# Recognition of GroES by a minibinder

The site considered here on the bacterial co-chaperonin GroES poses a mixed chemical problem. It offers β-strands whose backbones need hydrogen-bond partners, loops that mingle acidic and basic side chains, and scattered nonpolar groups. A 94-residue minibinder must accommodate them all on one surface. Every structure and binding outcome below comes from computational prediction, and none from an experiment.

Target sequence: MTRKKLNLKPAAGYVLLEPMEAEEKTASGIYLPDSASEKPQQGKVLAVGPDEVTDSGTVRKSSTKAGDIVIYKKWGGNEVKLDGKEYLFAKFDDILAIVQ

Starting binder sequence: STYRARNQIRYEEQPNGLFEVTRVRMLVGDENGVVLAIDVRLEELSVRDARRIIRLLRRLIRRLRRLPPSRDRREALRAAREVIRILRRWLRQQ

Modelled complex:
């Protein structure tokens, strides 16, 4: 049975990204930050979820759109791997910049 | 002093069509920057390291509970408890 191509739609407050950078392998463990860097990553926006209304009633919006190349915080959101492809559901606040 | 924590959980589709957690990452920072990072791939994780991480996160929870209530404190507690829950589930399967 052939799996159909999935059309993933992010939930409110999430952007669906296709990471553009190869994952560097690190050993599992606990790290201290002396030499640590949370290096930002680049990814392609595939879809943008609806605005999010926070607990305080603030509306969080995204300035991104499908097709944008963005710089995002490496550690955040949720990664989903299916059919051999990696996706990241990143929170709006994790997007640092749009590459123009 | 307050702490902020962020989780990133990787879910991978398995041959049976179900998604399983395969990687857990957590950053903990204070006003000066990152103070702790956890990055574990469950296929490489040992029982000893899982228990060590749980003990570390329980210590963090105790420190957080001594701080005044705040959104950052609530979110950091939630993040730490999420990682503990994942690792305990993983431990039950070993």

In the starting model, the binder's first strand pairs with target E79 and K81, and its third with target G29 and Y31. The second strand contributes side chains, including arginines that meet target glutamates. Mutations always refer to the binder. Each variant is compared with the baseline, the best design up to that point.

1. Y11→R + F19→H + R41→W. On the first strand, Y11 pairs with the target backbone and rests on target N78. F19 touches target V80 and L82, while R41 forms a salt bridge with target E23 and hydrogen bonds to T26 and S28. Predicted binding is weaker, and the baseline stands. No reliable pose emerges. Lost nonpolar packing or the lost charge could be responsible, but the mutations cannot be separated.

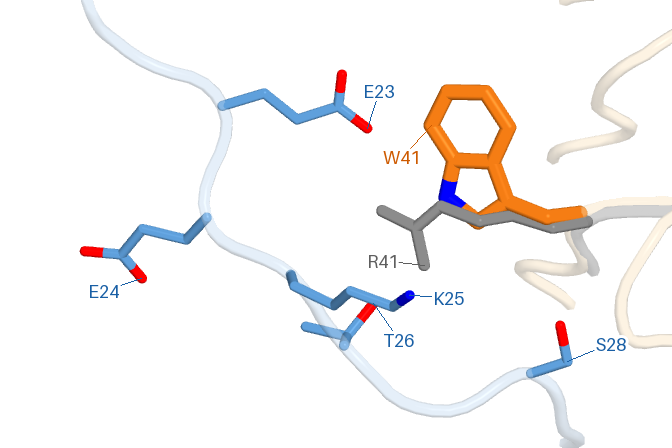
R41→W is laid onto the earlier design's pose near target E23, T26 and S28, with the old side chain gray, the new one orange and target residues blue. Dashes in these pictures mark polar contacts in a single prediction; the text goes by what most predictions agree on, which may be fewer bonds.

2. I9→P. The backbone of I9 hydrogen-bonds to that of target E79. Predicted affinity is lower, and the model cannot place the binder with confidence. Proline has no amide hydrogen and fits poorly within a β-strand, so it probably disrupts the pairing. I9 stays.

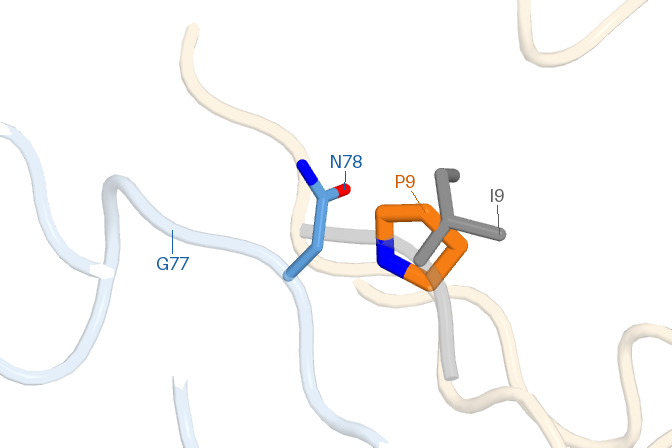
I9→P is shown with target G77 and N78.

3. L27→R. This second-strand leucine lies against target E38 and W75. The predicted effect is negative, and leucine is retained. The binding mode becomes uncertain. Although arginine could in principle pair with E38, a compact nonpolar group seems better suited to the neighboring tryptophan.

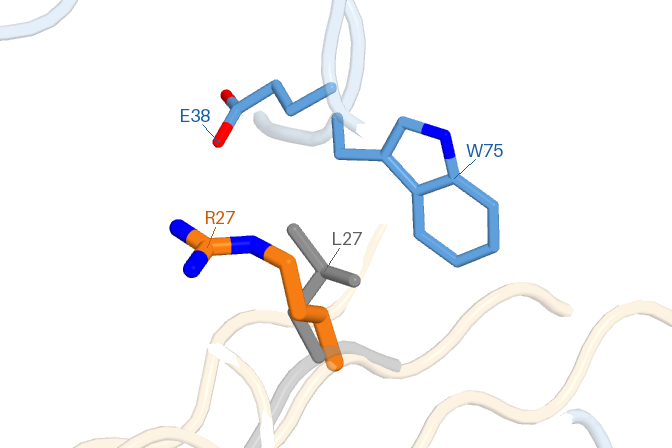
L27→R is shown with target E38 and W75.

4. Q8→K + Y11→W + V35→N. Q8 hydrogen-bonds to the backbone of target K74 and G76 and packs against G76 and E79. Y11 rests on target N78, and V35 grazes target L32 and P33. Predicted binding is stronger, and all three mutations enter the baseline. K8 gives up the G76 hydrogen bond but gains a salt bridge with E79. W11 keeps the strand pairing without the N78 packing, and N35 remains peripheral. The new charge pair may help, though no single mutation can be credited.

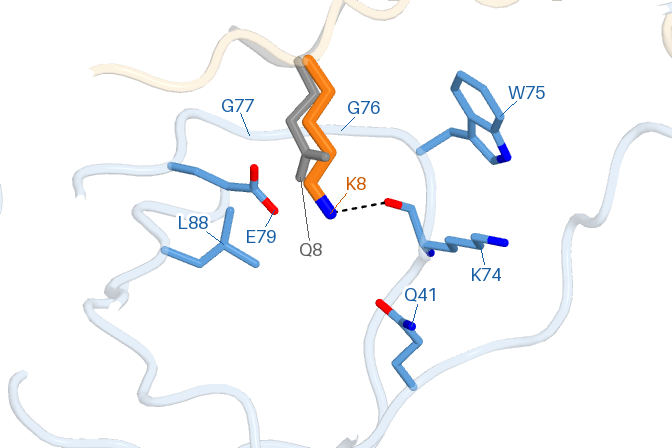
Q8→K is shown with target K74, G76 and E79 among its neighbors.

5. E44→D. From a binder loop, E44 hydrogen-bonds to target S28. Predicted affinity is essentially unchanged, so the baseline keeps glutamate. The shorter aspartate still reaches S28, which suggests that either acid can serve. Elsewhere, binder R10 loses its salt bridge with target E79 at no evident cost.

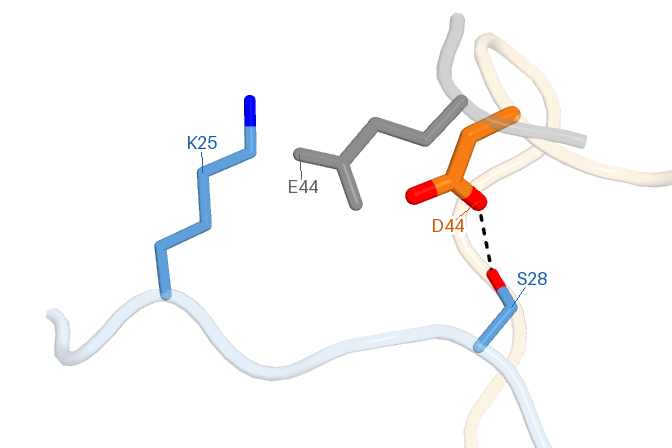
E44→D is shown with target K25 and S28.

6. E13→Q. This first-strand residue pairs with the backbone of target K81 and leans on L82. The predicted effect is neutral, and the mutation is not adopted. Glutamine preserves both interactions, as is reasonable for contacts that do not require a charge.

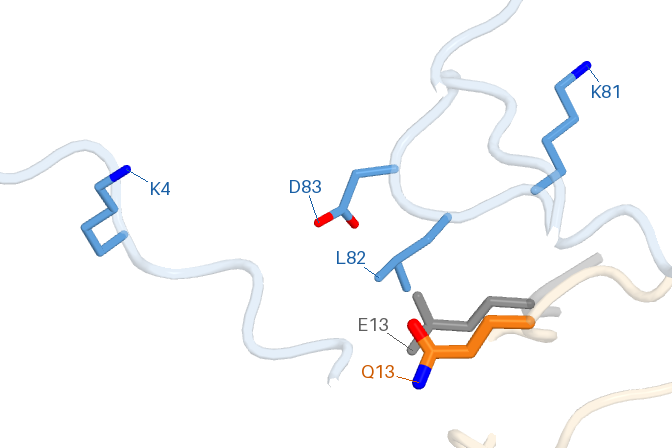
E13→Q is shown with target K81, L82 and D83.

7. A37→L. On the third strand, A37 pairs with the backbone of target Y31 and touches W75. Predicted binding is about the same, and alanine remains. Leucine adds packing against Y31, while binder L56 loses contact with target I30. The gain and loss may offset each other.

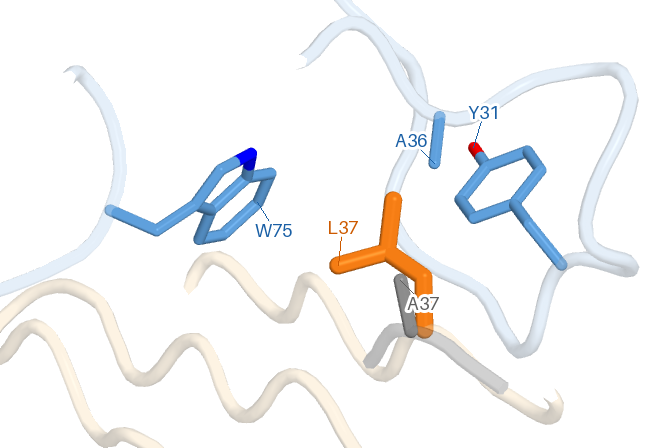
A37→L is shown with target Y31, A36 and W75.

8. R23→Y + D39→E. Binder R23 forms a salt bridge with target E23. D39 hydrogen-bonds to target T26, pairs with the backbone of G29 and touches Y31. The variant has lower predicted affinity and is set aside. Its pose is unresolved. Tyrosine cannot replace the positive charge, and glutamate moves the carboxylate outward, so either mutation could contribute.

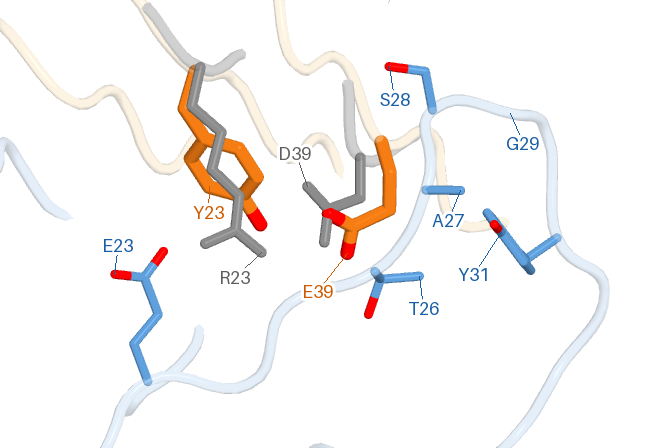
R23→Y + D39→E is shown with target E23, T26, G29 and Y31.

9. K8→Q + L56→A. K8 bridges to target E79 and hydrogen-bonds to the K74 backbone; L56, in the binder's first helix, packs against target I30. Predicted binding is weaker, leaving the baseline as it is. Glutamine recovers the hydrogen bond to target G76 but forfeits the salt bridge, and alanine scarcely reaches I30. The bond from binder E44 to target S28 also disappears. Both charge and packing are plausible causes.

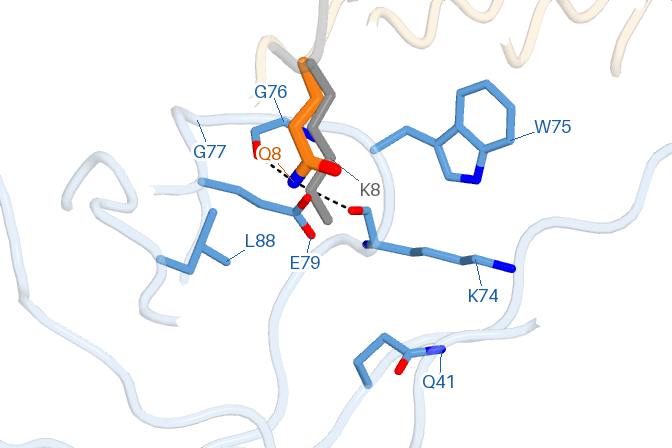
K8→Q is shown with target K74, G76 and E79.

10. V34→F. In the third strand, V34 rests against target E38. Predicted affinity is higher, and F34 joins the baseline. Phenylalanine contacts the same residue, while binder A37 shifts its packing from target W75 to P33. The ring may cover more surface or reseat the target loop, but the contacts do not settle which.

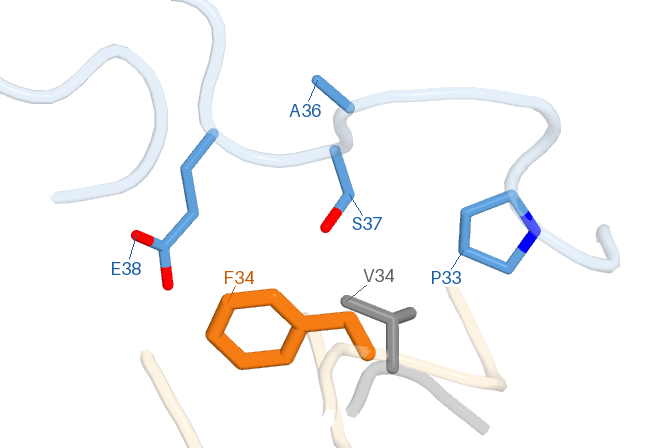
V34→F is shown with target P33, S37 and E38.

11. R4→E + R10→E + R25→H. Binder R4 has no persistent partner. R10 forms salt bridges with target E23, E79 and E86, and R25 bridges to E23 and E79 while lying on W75. The predicted effect is strongly negative, and the arginines are kept. No dependable complex results. A likely reason is electrostatic: the variant places a carboxylate beside an acidic cluster and strips away the charges that complemented it.

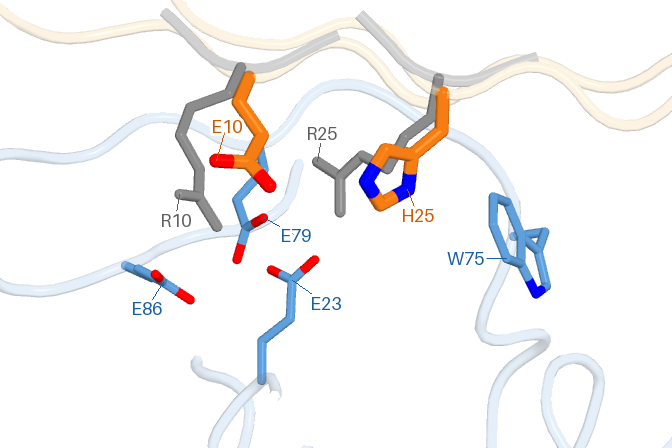
R10→E + R25→H is shown with target E23, W75, E79 and E86.

12. R25→H + A37→L. R25 links target E23, E79 and W75, while A37 pairs with target Y31 and touches Y31 and P33. Predicted binding is much weaker, and neither mutation is carried forward. Histidine still packs on W75 but makes no salt bridge; leucine keeps Y31 and loses P33. Since A37→L alone is neutral on an earlier baseline, suspicion falls mainly on histidine, which is shorter than arginine and mostly uncharged.

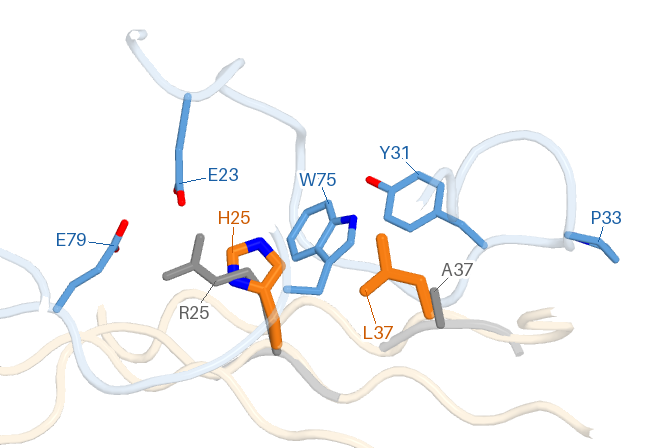
R25→H + A37→L is shown with target E23, Y31, P33, W75 and E79.

13. E13→Q + F34→V + N35→V. E13 engages target K81 and L82 and sits near the like charge of D83. F34 packs against target E38, and N35 brushes L32 and P33. Predicted affinity is lower, so the baseline holds. Q13 keeps its contacts, but both valines only skim the target, and binder L36 and A37 lose their packing against target I30 and P33, respectively. Given variants 6 and 10, removal of the phenylalanine is the likeliest cause.

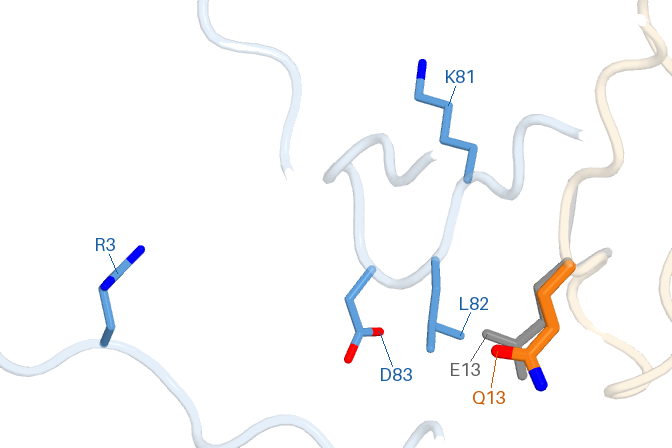
E13→Q is shown with target R3, K81, L82 and D83.

14. I38→A. This third-strand isoleucine makes only glancing contact with target G29, I30 and W75. The predicted effect is negative, and I38 stays. Alanine still grazes G29 and I30, so the interface contacts explain little. Isoleucine favors β-structure and may support the binder's own fold.

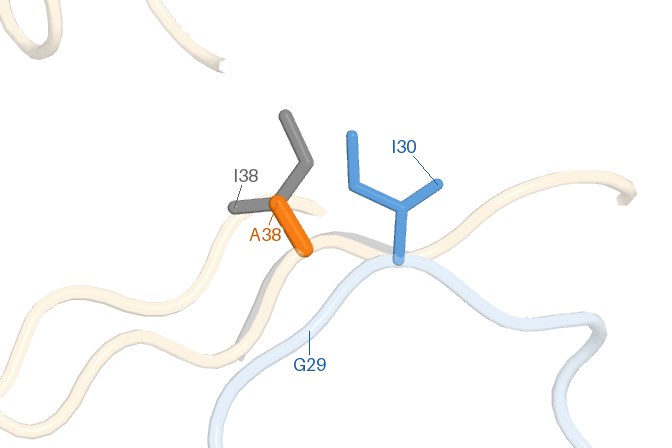
I38→A is shown with target G29 and I30.

15. A37→I. Alanine here pairs with the backbone of target Y31 and touches Y31 and P33. Predicted binding is stronger, and I37 becomes part of the baseline. Isoleucine packs against Y31, P33 and W75 together. Leucine brings no gain on an earlier baseline, so β-branched shape may matter more than bulk. Binder K8 and R10 both lose their salt bridges with target E79, and K8 now hydrogen-bonds to target Q41, suggesting that those particular pairings are dispensable.

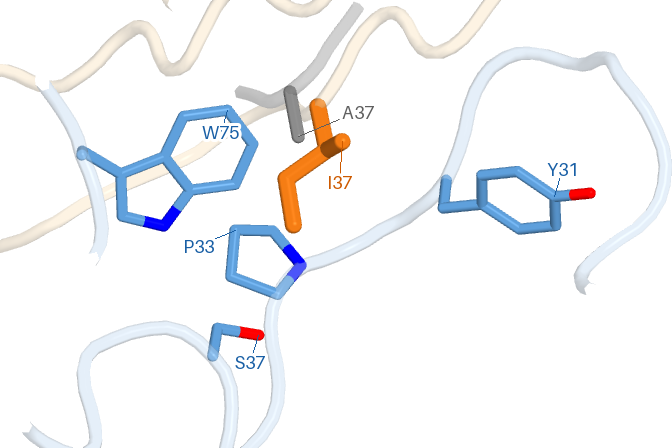
A37→I is shown with target Y31, P33 and W75.

16. R6→E + E12→I + R25→Q. R6 forms a salt bridge with target D94, packs against W75 and bonds to its backbone, and lies near the like charge of K73. E12 rests on target K81, and R25 contacts target W75 and E79. Predicted affinity is far lower, and the baseline is unchanged. The model finds no convincing pose. Charge reversal beside D94 and loss of the R25 salt bridge are both plausible causes, though neither is isolated.

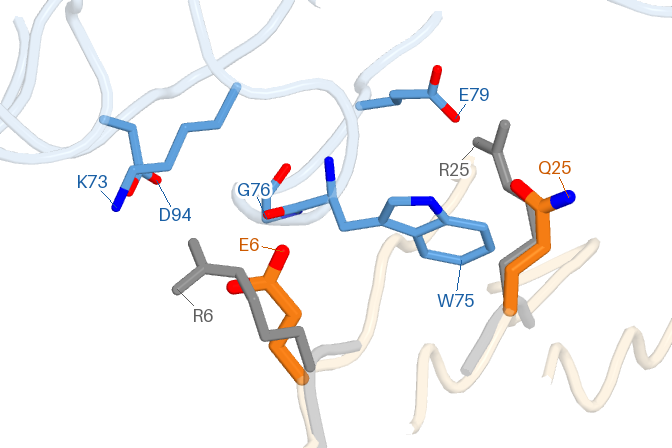
R6→E + R25→Q is laid onto the earlier design's pose near target K73, W75, E79 and D94.

17. D39→E. The aspartate hydrogen-bonds to target T26, pairs with G29 and touches Y31. With glutamate, predicted binding is weaker, so D39 is retained. The backbone pairing survives, but the longer side chain packs against T26, S28 and Y31 without the T26 hydrogen bond. Binder E44 also loses its bond to S28. The extra methylene probably crowds this turn, which may have contributed in variant 8 as well.

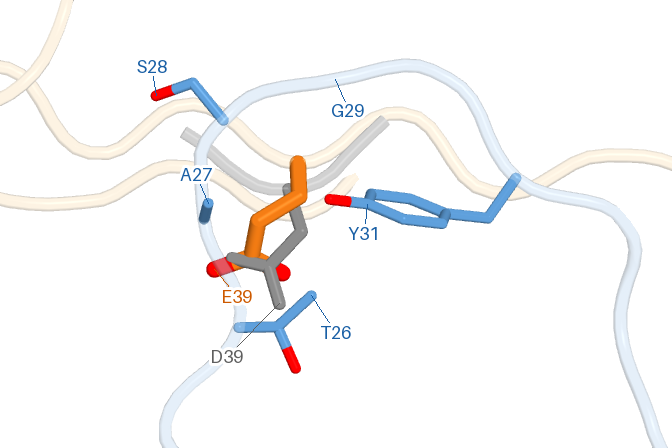
D39→E is shown with target T26, S28, G29 and Y31.

18. F19→M + L36→R. On the second strand, F19 packs against target V80 and L82; on the third, L36 touches target I30. The predicted effect is positive, and both mutations are adopted. Methionine makes only light contact, whereas arginine lies against both I30 and L32, and binder E13 gains a hydrogen bond to the backbone of target D83. Arginine's long aliphatic stem may cover the nonpolar pair well, but the two mutations are not tested separately.

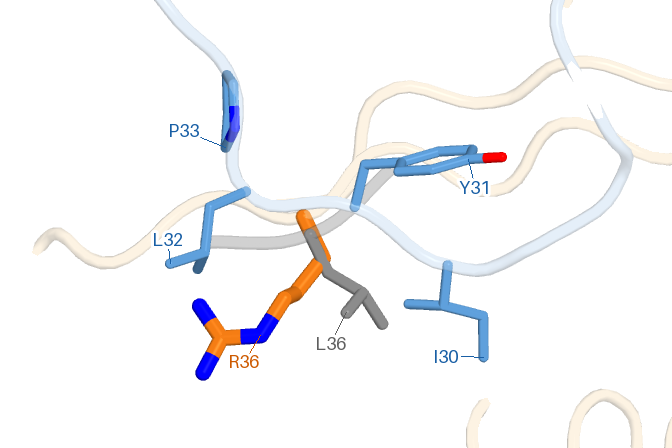
L36→R is shown with target I30, Y31, L32 and P33.

The best design overall is variant 18, which carries Q8→K + Y11→W + F19→M + V34→F + V35→N + L36→R + A37→I. Its predicted binding is much stronger than that of the starting design, and its interface is modelled with confidence.

Final binder sequence: STYRARNKIRWEEQPNGLMEVTRVRMLVGDENGFNRIIDVRLEELSVRDARRIIRLLRRLIRRLRRLPPSRDRREALRAAREVIRILRRWLRQQ

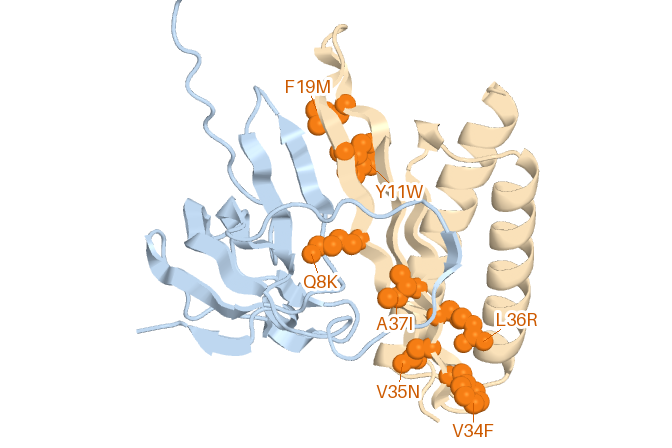
The final complex shows the target in pale blue and the binder in pale orange, with side chains that differ from the start as orange spheres.

The predictions favor a binder that pairs with the target backbone in two places. Binder positions 9, 11 and 13 run along target E79 and K81, and positions 37 and 39 along Y31 and G29. These segments call for residues compatible with a β-strand, with proline avoided at position 9.

The acidic patch of target E23, E79 and E86 favors long, positive side chains. The case is clearest for binder R25, since every variant replacing it has much weaker predicted binding, although always alongside other mutations. R10 and R23 serve the same patch, and R6 meets target D94. Neutralizing or reversing these charges is best avoided.

Around target Y31, P33 and W75, the predictions favor nonpolar side chains: leucine at binder position 27, without an added charge, and β-branched isoleucine at 37. Phenylalanine at 34 and isoleucine at 38 are also preferred, though neither has a firm target contact in the final model. The turn at target T26 to G29 favors the short aspartate over glutamate at position 39, while position 44 accepts either acid and position 13 tolerates glutamine. K8, W11, M19, N35 and R36 belong to favorable combinations, but their individual contributions remain unknown.